The target was a gamma carbonic anhydrase family protein from Chloroflexota.

Target sequence: MPRIADSTLVSETAYVIGDVEIGENSSVWHGAVIRGDLGEGQIGAGMRIGSGTHIEDNAVVHSATAIGNNVVIGHGAVVEAFKVGDNVLIGNNATLMATSEVGNFCVVAAGAVVLPGMRIPDRSFVVGAPAQIKGEVSAEHIEHMRLTRSLMAALAEEYKKDRSPVQRPE

Starting nanobody, numbered sequentially along the chain: QVQLQESGGGLVQPGGSLRLSCAASGSIFSTLSMGWYRQAPGKQRELVAAISSSGVKAYADSVKGRFTISRDNAKNTVYLQMNSLKPEDTAVYYCTAFDEETGDSYWGQGTQVTVSS

Predicted complex (target, then binder):
């Protein structure tokens, strides 16, 4: 059974199953699927997701064994990487294929496809299908990631109350 | 290309109030998440407040209860109402915008806020 910190929001329409741990102040949004169901005794069994990490609508997380703190996994992204570090932004509809690894402070652009076995060093800005390291993460990317996480945390707190303003925009 | 123009900074006594404005041009404002950062001399730039395109708001702990961020989409403008100002609020305040559609981010040139007797 999943072990999810009390402070973490899990949407009623999200599906979280298997040997999954999720840290404090994270969020799992509508239609997201997190499967830690590879079973006991397999290498890479179990899934550990850090604190302050936000898994947006319709994202799929399967086969990943570690996702760090302060990660944003964008809408519809597929994460099957062996490891995702801390302070990472994974763009909408990006795919991190099985056995890939992503370091700390990385940006994986929307729609990028990180191939099996690819190892992305810390502070990499990654684009394309197949993915290529285009450069280093800039100060502006880091500030954007921080702003995004702050807004996601605030939105999750609003959802934990009985009434959410996001479902009723102006 | 989005251009940001801050205004409303100045000198104010402790306990006073200021309202910062940031007008945005050159893009569809309704898709922008907006924020205010500040940087005091010798310190790192820090997030003060943010507002998403849908109106979700976030604040640094040091300003909660004193500062209010808001947006007026008809005027393409974001505001920071700063009440109960303290000397430690003295900084250059920068407006920033993030286009939620393109992923691009933008920064203004900053406006000085000085809280001193």
């Amino acid at each position: 059974m999943p072990r999810i910190a009390d402070s973490t929001l899990v949407s009623e329409t999200a599906y979280v199953i298997g040997d999954v741990e999720i840290g404090e102040n994270s969020s799992v949004w509508h239609g997201a699927v997190i499967r830690g169901d590879l079973g006991e005794g397999q290498i890479g069994a179990g899934m550990r997701i850090g604190s302050g990490t936000h898994i947006e609508d319709n994202a799929v997380v399967h086969s990943a064994t570690a996702i760090g703190n302060n990660v944003v996994i964008g809408h519809g992204a597929v994460v099957e990487a062996f490891k995702v570090g801390d302070n990472v932004l994974i763009g909408n509809n990006a795919t991190l294929m099985a056995t890939s690894e992503v370091g700390n402070f990385c940006v994986v652009a929307a729609g990028a496809v990180v191939l099996p076995g690819m190892r992305i060093p810390d502070r990499s800005f990654v684009v394309g299908a197949p993915a290529q390291i285009k450069g280093e993460v800039s100060a502006e990317h880091i500030e954007h990631m921080r702003l995004t996480r702050s807004l996601m945390a605030a939105l999750a707190e609003e959802y934990k109350k009985d009434r959410s303003p996001v479902q009723r925009p102006e | 290309q989005v251009q940001l123009q801050e205004s409303g900074g100045g000198l104010v006594q402790p306990g006073g109030s200021l309202r910062l404005s940031c007008a945005a041009s050159g893009s569809i404002f309704s898709t922008l998440s907006m924020g205010w950062y500040r940087q005091a001399p010798g310190k790192q730039r820090e997030l003060v407040a943010a507002i998403s395109s849908s109106g979700v708001k976030a604040y640094a702990d040091s300003v909660k209860g004193r500062f209010t961020i808001s947006r007026d989409n008809a005027k393409n403008t974001v505001y920071l109402q700063m009440n109960s100002l303290k000397p430690e609020d003295t900084a250059v305040y920068y407006c920033t915008a993030f286009d939620e559609e393109t992923g691009d981010s933008y920064w203004g040139q900053g406006t000085q806020v000085t809280v001193s007797s």

Nobody measured binding here; every structure and outcome was a computed prediction.

We began with p.Gly35Lys + p.Ala58Trp + p.Phe98Leu. The binder's Gly35 grazed target Leu147, Ala58 lay against target Ser150, and Phe98 against target His144. The combination was a large predicted loss for binding, so the starting design remained our template. No reliable pose emerged. Crowding by lysine or tryptophan was plausible, but no replacement could be singled out.

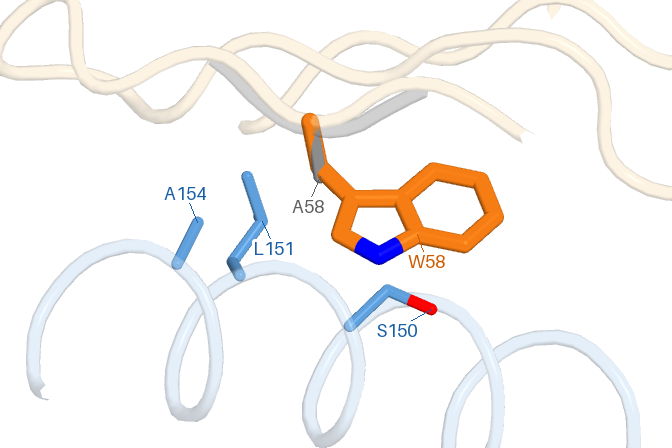
Here p.Ala58Trp is overlaid on the starting pose near target Ser150, Leu151 and Ala154, with the old side chain gray, the new one orange and the target blue. These views use one predicted model apiece and draw its polar contacts as dashes; the description keeps to bonds found in a majority of the models.

Next came p.Glu100Arg in CDR3, where the glutamate had no lasting target contact. With the arginine, the modelled complex was much more stable, and this mutant became the template. Arg100 formed a salt bridge with target Glu56 and leaned on Thr148. Nearby, the binder's Glu101 gained a hydrogen bond to target Asn92, and the Gly103 backbone gained one to target His141. Reversing the charge probably turned an unfavorable approach to Glu56 into an anchor for the loop.

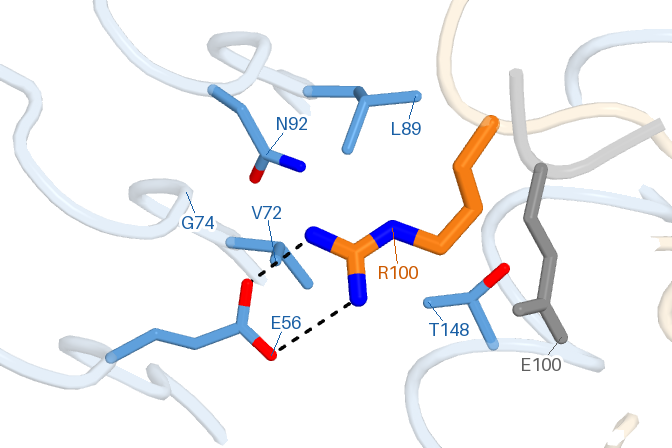
The p.Glu100Arg site is overlaid on the mutant's pose, with target Glu56, Asn92 and Thr148.

Then we had p.Ala58Ile + p.Glu101Asn + p.Gly103Ala + p.Ser105Ile. Ala58 touched target Ser150 and Leu151, while the CDR3 residues made hydrogen bonds: Glu101 to target Asn92 and Ala110, Gly103 to His141, and Ser105 to His144. Predicted affinity moved upward, and all four replacements entered the template. Ile58 also reached target Leu147. Asn101 and Ala103 kept the existing bonds, the first adding packing on target Ala110, the second on Val107 and Phe125. Ile105 traded its bond for packing against target Glu140, His141 and His144. In the framework, Trp107 gained a hydrogen bond and Tyr37 lost one. More buried nonpolar surface likely helped, though the credit belonged to the group.

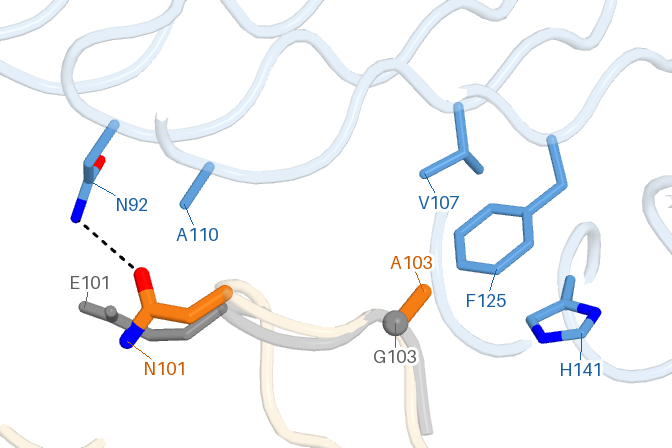
Both p.Glu101Asn and p.Gly103Ala appear with target Asn92, Val107, Ala110, Phe125 and His141.

The mutant p.Asn101Phe replaced the asparagine bonded to target Asn92 and, backbone to backbone, to Ala110. It was a predicted loss for binding, and the template stood. Phenylalanine scarcely reached either partner, suggesting that a bulky ring could not stand in for a polar group here.

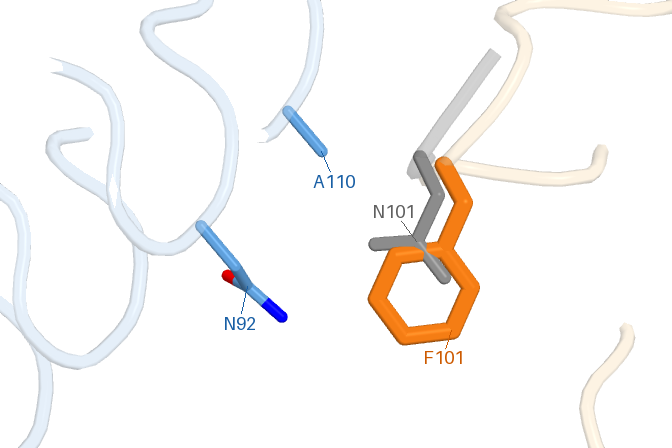
This is p.Asn101Phe beside target Asn92 and Ala110.

With p.Ala50Val we moved to CDR2, where the alanine rested on target Leu147 and Leu151. The modelled complex was much less stable, and alanine stayed. Valine touched only Leu151. The binder's Ile58 shifted from target Leu147 to Ala154, Phe98 from Leu89 to Leu147, and Thr96 lost its hydrogen bond to target His144. The branched side chain probably displaced a snug fit against the helix.

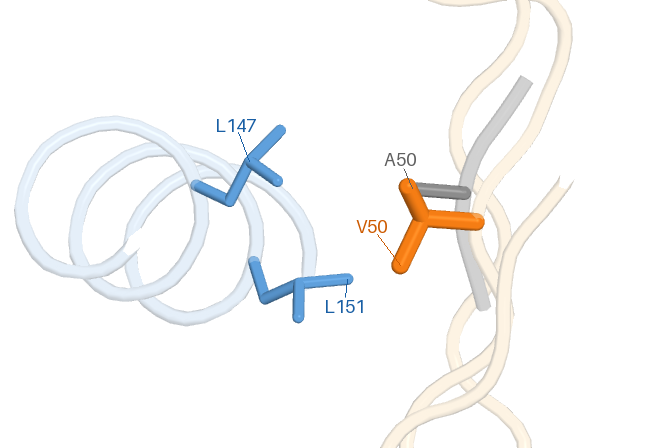
Target Leu147 and Leu151 accompany p.Ala50Val.

In p.Arg100Tyr, the residue replaced was the arginine paired with target Glu56. Predicted affinity moved downward, so the template kept arginine. Tyrosine settled against target Leu89, Thr148 and Met152, but that packing apparently could not make up for the salt bridge.

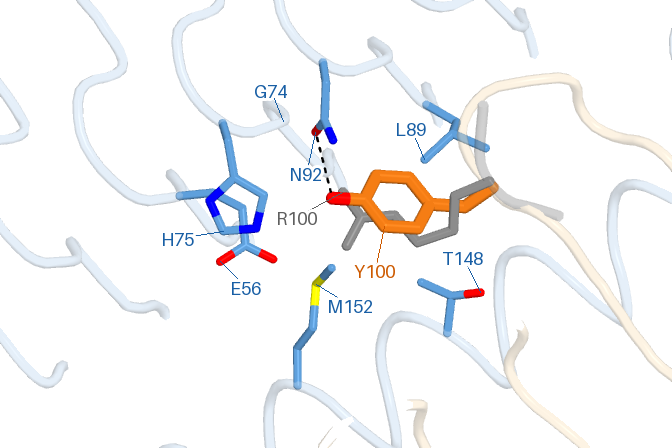
The view shows p.Arg100Tyr with target Glu56, Leu89, Thr148 and Met152.

We then came to p.Ser33Ile + p.Val56Thr + p.Lys57Arg. Ser33, in CDR1, brushed target Leu151; in CDR2, Val56 lay on target Ala154 and Leu155, and Lys57 brushed Ala154. This was a predicted gain for binding and gave us a new template. Ile33 nestled against target Leu147, Thr148 and Leu151, although Ile58 let go of Leu147. Thr56 kept valine's partners, and Arg57 stayed marginal. Better coverage of the helix's leucines was a likely explanation, but Ile33 was never tested alone.

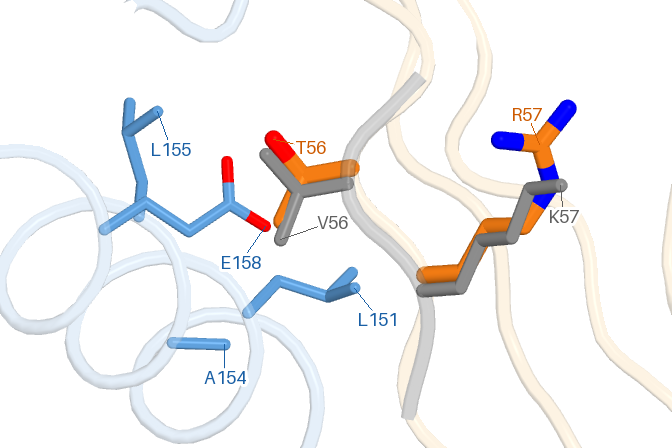
Both p.Val56Thr and p.Lys57Arg are drawn with target Leu151, Ala154, Leu155 and Glu158.

On this template p.Ala50Val was tried again, with the alanine still against target Leu147 and Leu151. The modelled complex was less stable, and the template was retained. Valine again lost Leu147, as did Ile33. Thr56 picked up target Leu151, but the binder's Arg45 lost its salt bridge to target Glu140, and Thr96 its bond to His144. Both backgrounds thus pointed to little spare room at position 50.

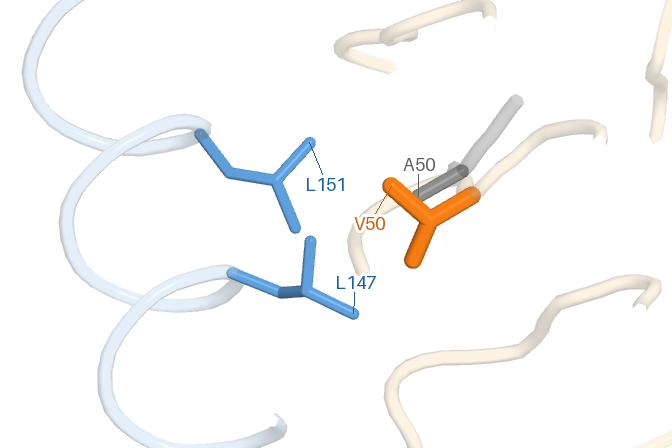
Here p.Ala50Val appears in the Ile33 background with target Leu147 and Leu151.

The replacement p.Ala103Ser concerned the alanine that touched target Val107 and Phe125 and bonded to His141 through its backbone. Predicted affinity moved downward, and alanine remained. Serine kept the bond and Phe125 but lost Val107, while Ile58 regained target Leu147. A hydroxyl was presumably a poor match for this nonpolar patch.

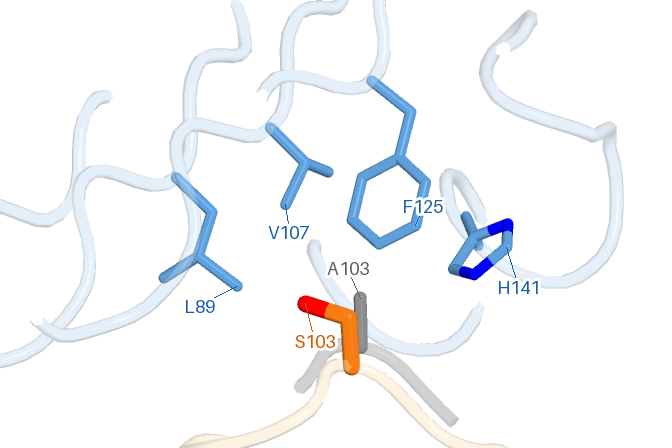
This is p.Ala103Ser among target Leu89, Val107, Phe125 and His141.

Next was p.Ile33Phe + p.Ala97Arg + p.Ala103Leu + p.Ile105Val. Ile33 covered target Leu147, Thr148 and Leu151, Ala97 had no regular partner, Ala103 sat on Val107 and Phe125, and Ile105 spanned Glu140, His141 and His144. The set was a large predicted loss for binding and was dropped. Phe33 added target His144, Arg97 found no steady partner, Leu103 exchanged Phe125 for Leu89, and Val105 lost Glu140. The Arg45 salt bridge and some packing by Ile58 and Asn101 also went. Larger side chains may have unseated the binder, though their effects could not be separated.

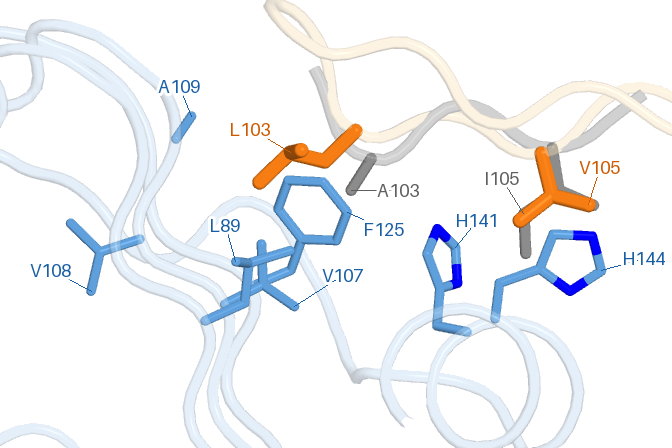
Both p.Ala103Leu and p.Ile105Val are shown with target Leu89, Val107, Phe125, His141 and His144.

In p.Ser54Gly + p.Arg57Thr + p.Ala103Gly + p.Ile105Pro, Ser54 had no steady contact, Arg57 skimmed target Leu151 and Ala154, and Ala103 and Ile105 had the partners just described. The modelled complex was less stable, leaving the template unchanged. Contacts at 54 and 57 were as before, but Gly103 kept only its backbone bond and Pro105 only target His144. Thinner CDR3 packing was a plausible cause.

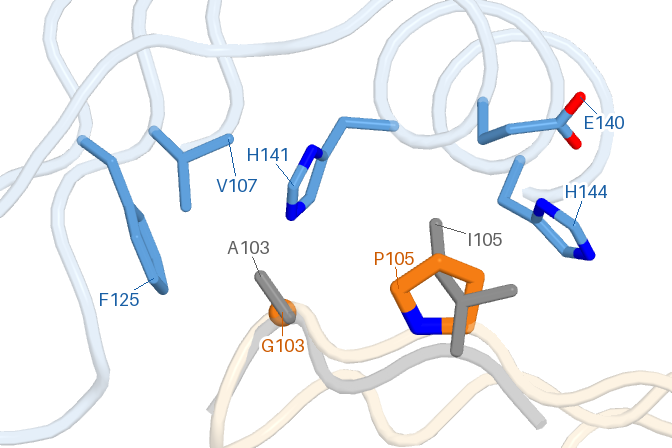
Target Val107, Phe125, Glu140, His141 and His144 accompany p.Ala103Gly and p.Ile105Pro.

The mutant p.Phe98Pro replaced a CDR3 ring lying against target Leu89 and His144. Predicted affinity moved sharply downward, and phenylalanine stayed. Proline touched His144 and Leu147 but not Leu89. The Arg45 salt bridge, the Thr96 hydrogen bond and Ile105's contact with target His141 all disappeared. Losing the aromatic ring and constraining the backbone could both have contributed.

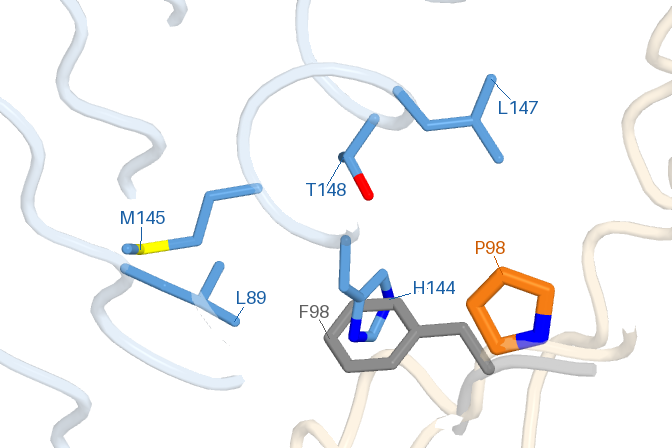
The view shows p.Phe98Pro with target Leu89, His144 and Leu147.

With p.Arg57His we returned to the arginine that skimmed target Leu151 and Ala154. It was predicted to be roughly binding-neutral, and the template kept arginine. Histidine was equally peripheral, which probably explained the tolerance, even though Ile33 lost target Leu147 and Ala50 lost Leu151.

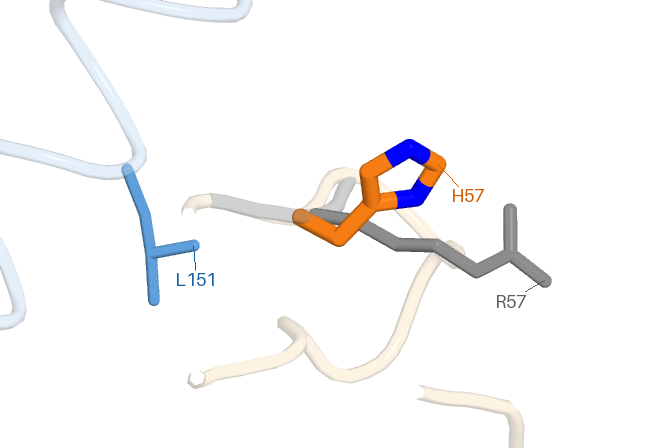
This is p.Arg57His near target Leu151.

Then came p.Ile33Phe + p.Ile51Gln + p.Thr56Asp. Ile33 lay on target Leu147, Thr148 and Leu151, Ile51 grazed Leu151, and Thr56 rested on Ala154 and Leu155. The complex was predicted to be much less stable, and the template held. With no trustworthy pose, contacts could not explain this. Extra bulk at 33, polarity at 51 and charge against a nonpolar surface at 56 were all candidates.

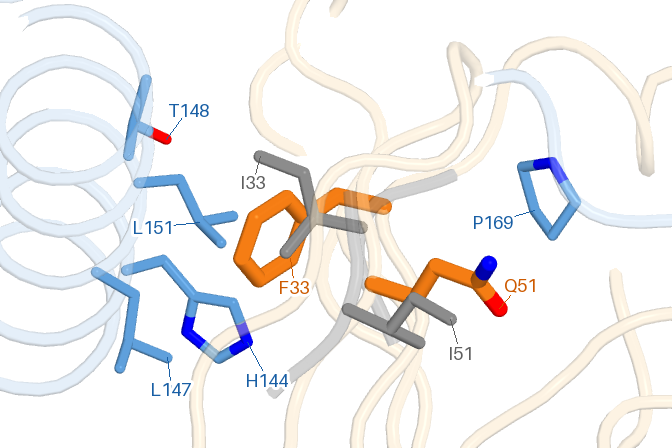
Both p.Ile33Phe and p.Ile51Gln appear with target His144, Leu147, Thr148 and Leu151.

In p.Leu32Tyr + p.Arg57Thr + p.Ala103Gly + p.Ile105Pro, Leu32 had no steady contact and Arg57 only glancing ones, while Ala103 lay on target Val107 and Phe125, and Ile105 on Glu140, His141 and His144. Predicted affinity moved far downward, and nothing was carried forward. Gly103 and Pro105 shed the same packing as before. Tyr32 made no lasting contact and Thr57 stayed marginal, so contacts did not explain the steeper fall.

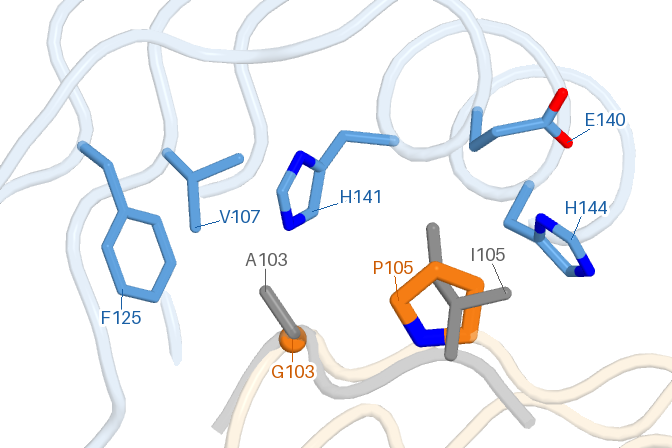
Here p.Ala103Gly and p.Ile105Pro appear in the Tyr32 mutant with target Val107, Phe125 and His144.

We turned to p.Ile28Asp + p.Arg100Lys + p.Ala103Gly + p.Ile105Pro. Ile28 had no steady partner, Arg100 bound target Glu56 and Asn92, and Ala103 and Ile105 had their usual packing. This was a predicted loss for binding, and the template stayed. Asp28 found no regular contact, and Lys100 preserved both of arginine's interactions. Gly103, however, hardly reached its partners, and Pro105 lost target Glu140. That pair was again the suspect, although it was never tested by itself.

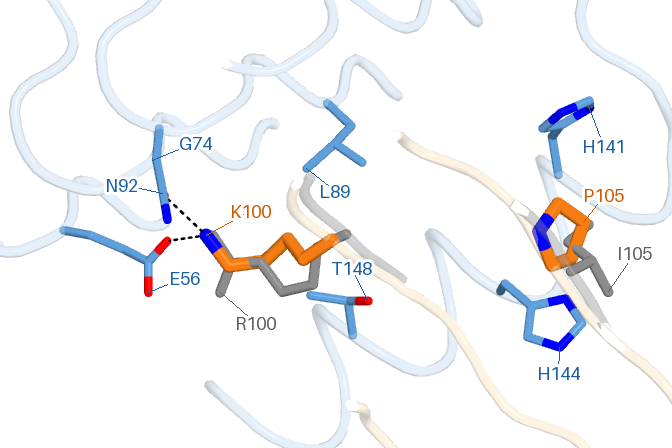
Both p.Arg100Lys and p.Ile105Pro are drawn with target Glu56, Asn92, His141 and His144.

The best design overall was therefore the template carrying p.Ser33Ile + p.Val56Thr + p.Lys57Arg + p.Ala58Ile + p.Glu100Arg + p.Glu101Asn + p.Gly103Ala + p.Ser105Ile. It was predicted to bind far better than the start, with a confidently modelled interface.

Final sequence: QVQLQESGGGLVQPGGSLRLSCAASGSIFSTLIMGWYRQAPGKQRELVAAISSSGTRIYADSVKGRFTISRDNAKNTVYLQMNSLKPEDTAVYYCTAFDRNTADIYWGQGTQVTVSS

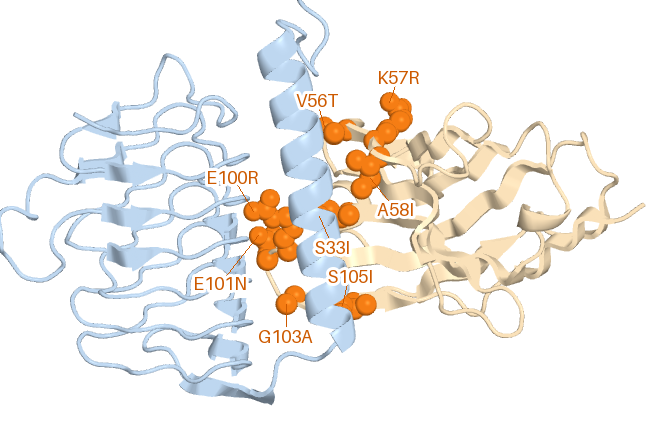
The whole final complex shows the target in pale blue, the binder in pale orange and the changed side chains as orange spheres.

So what did this target want? The predictions favored close packing along its helix from Glu140 to Leu155. The binder supplied this with Ile33, Ile58 and a small Ala50 around target Leu147 and Leu151, Thr56 on Ala154 and Leu155, and Phe98 and Ile105 around His144. Polar support came from the binder's Tyr37 to target Glu143, Arg45 and Trp107 to Glu140, and Thr96 to His144. Beside the helix, the predictions favored a positive charge at binder position 100 facing target Glu56, a hydrogen-bonding side chain at 101 for target Asn92, and a small nonpolar one at 103 against target Val107 and Phe125. Position 57 looked tolerant. They disfavored valine at 50, proline at 98, an acid or tyrosine at 100, phenylalanine at 101 and serine at 103, and, on the evidence of combinations only, phenylalanine at 33 and glycine at 103 with proline at 105.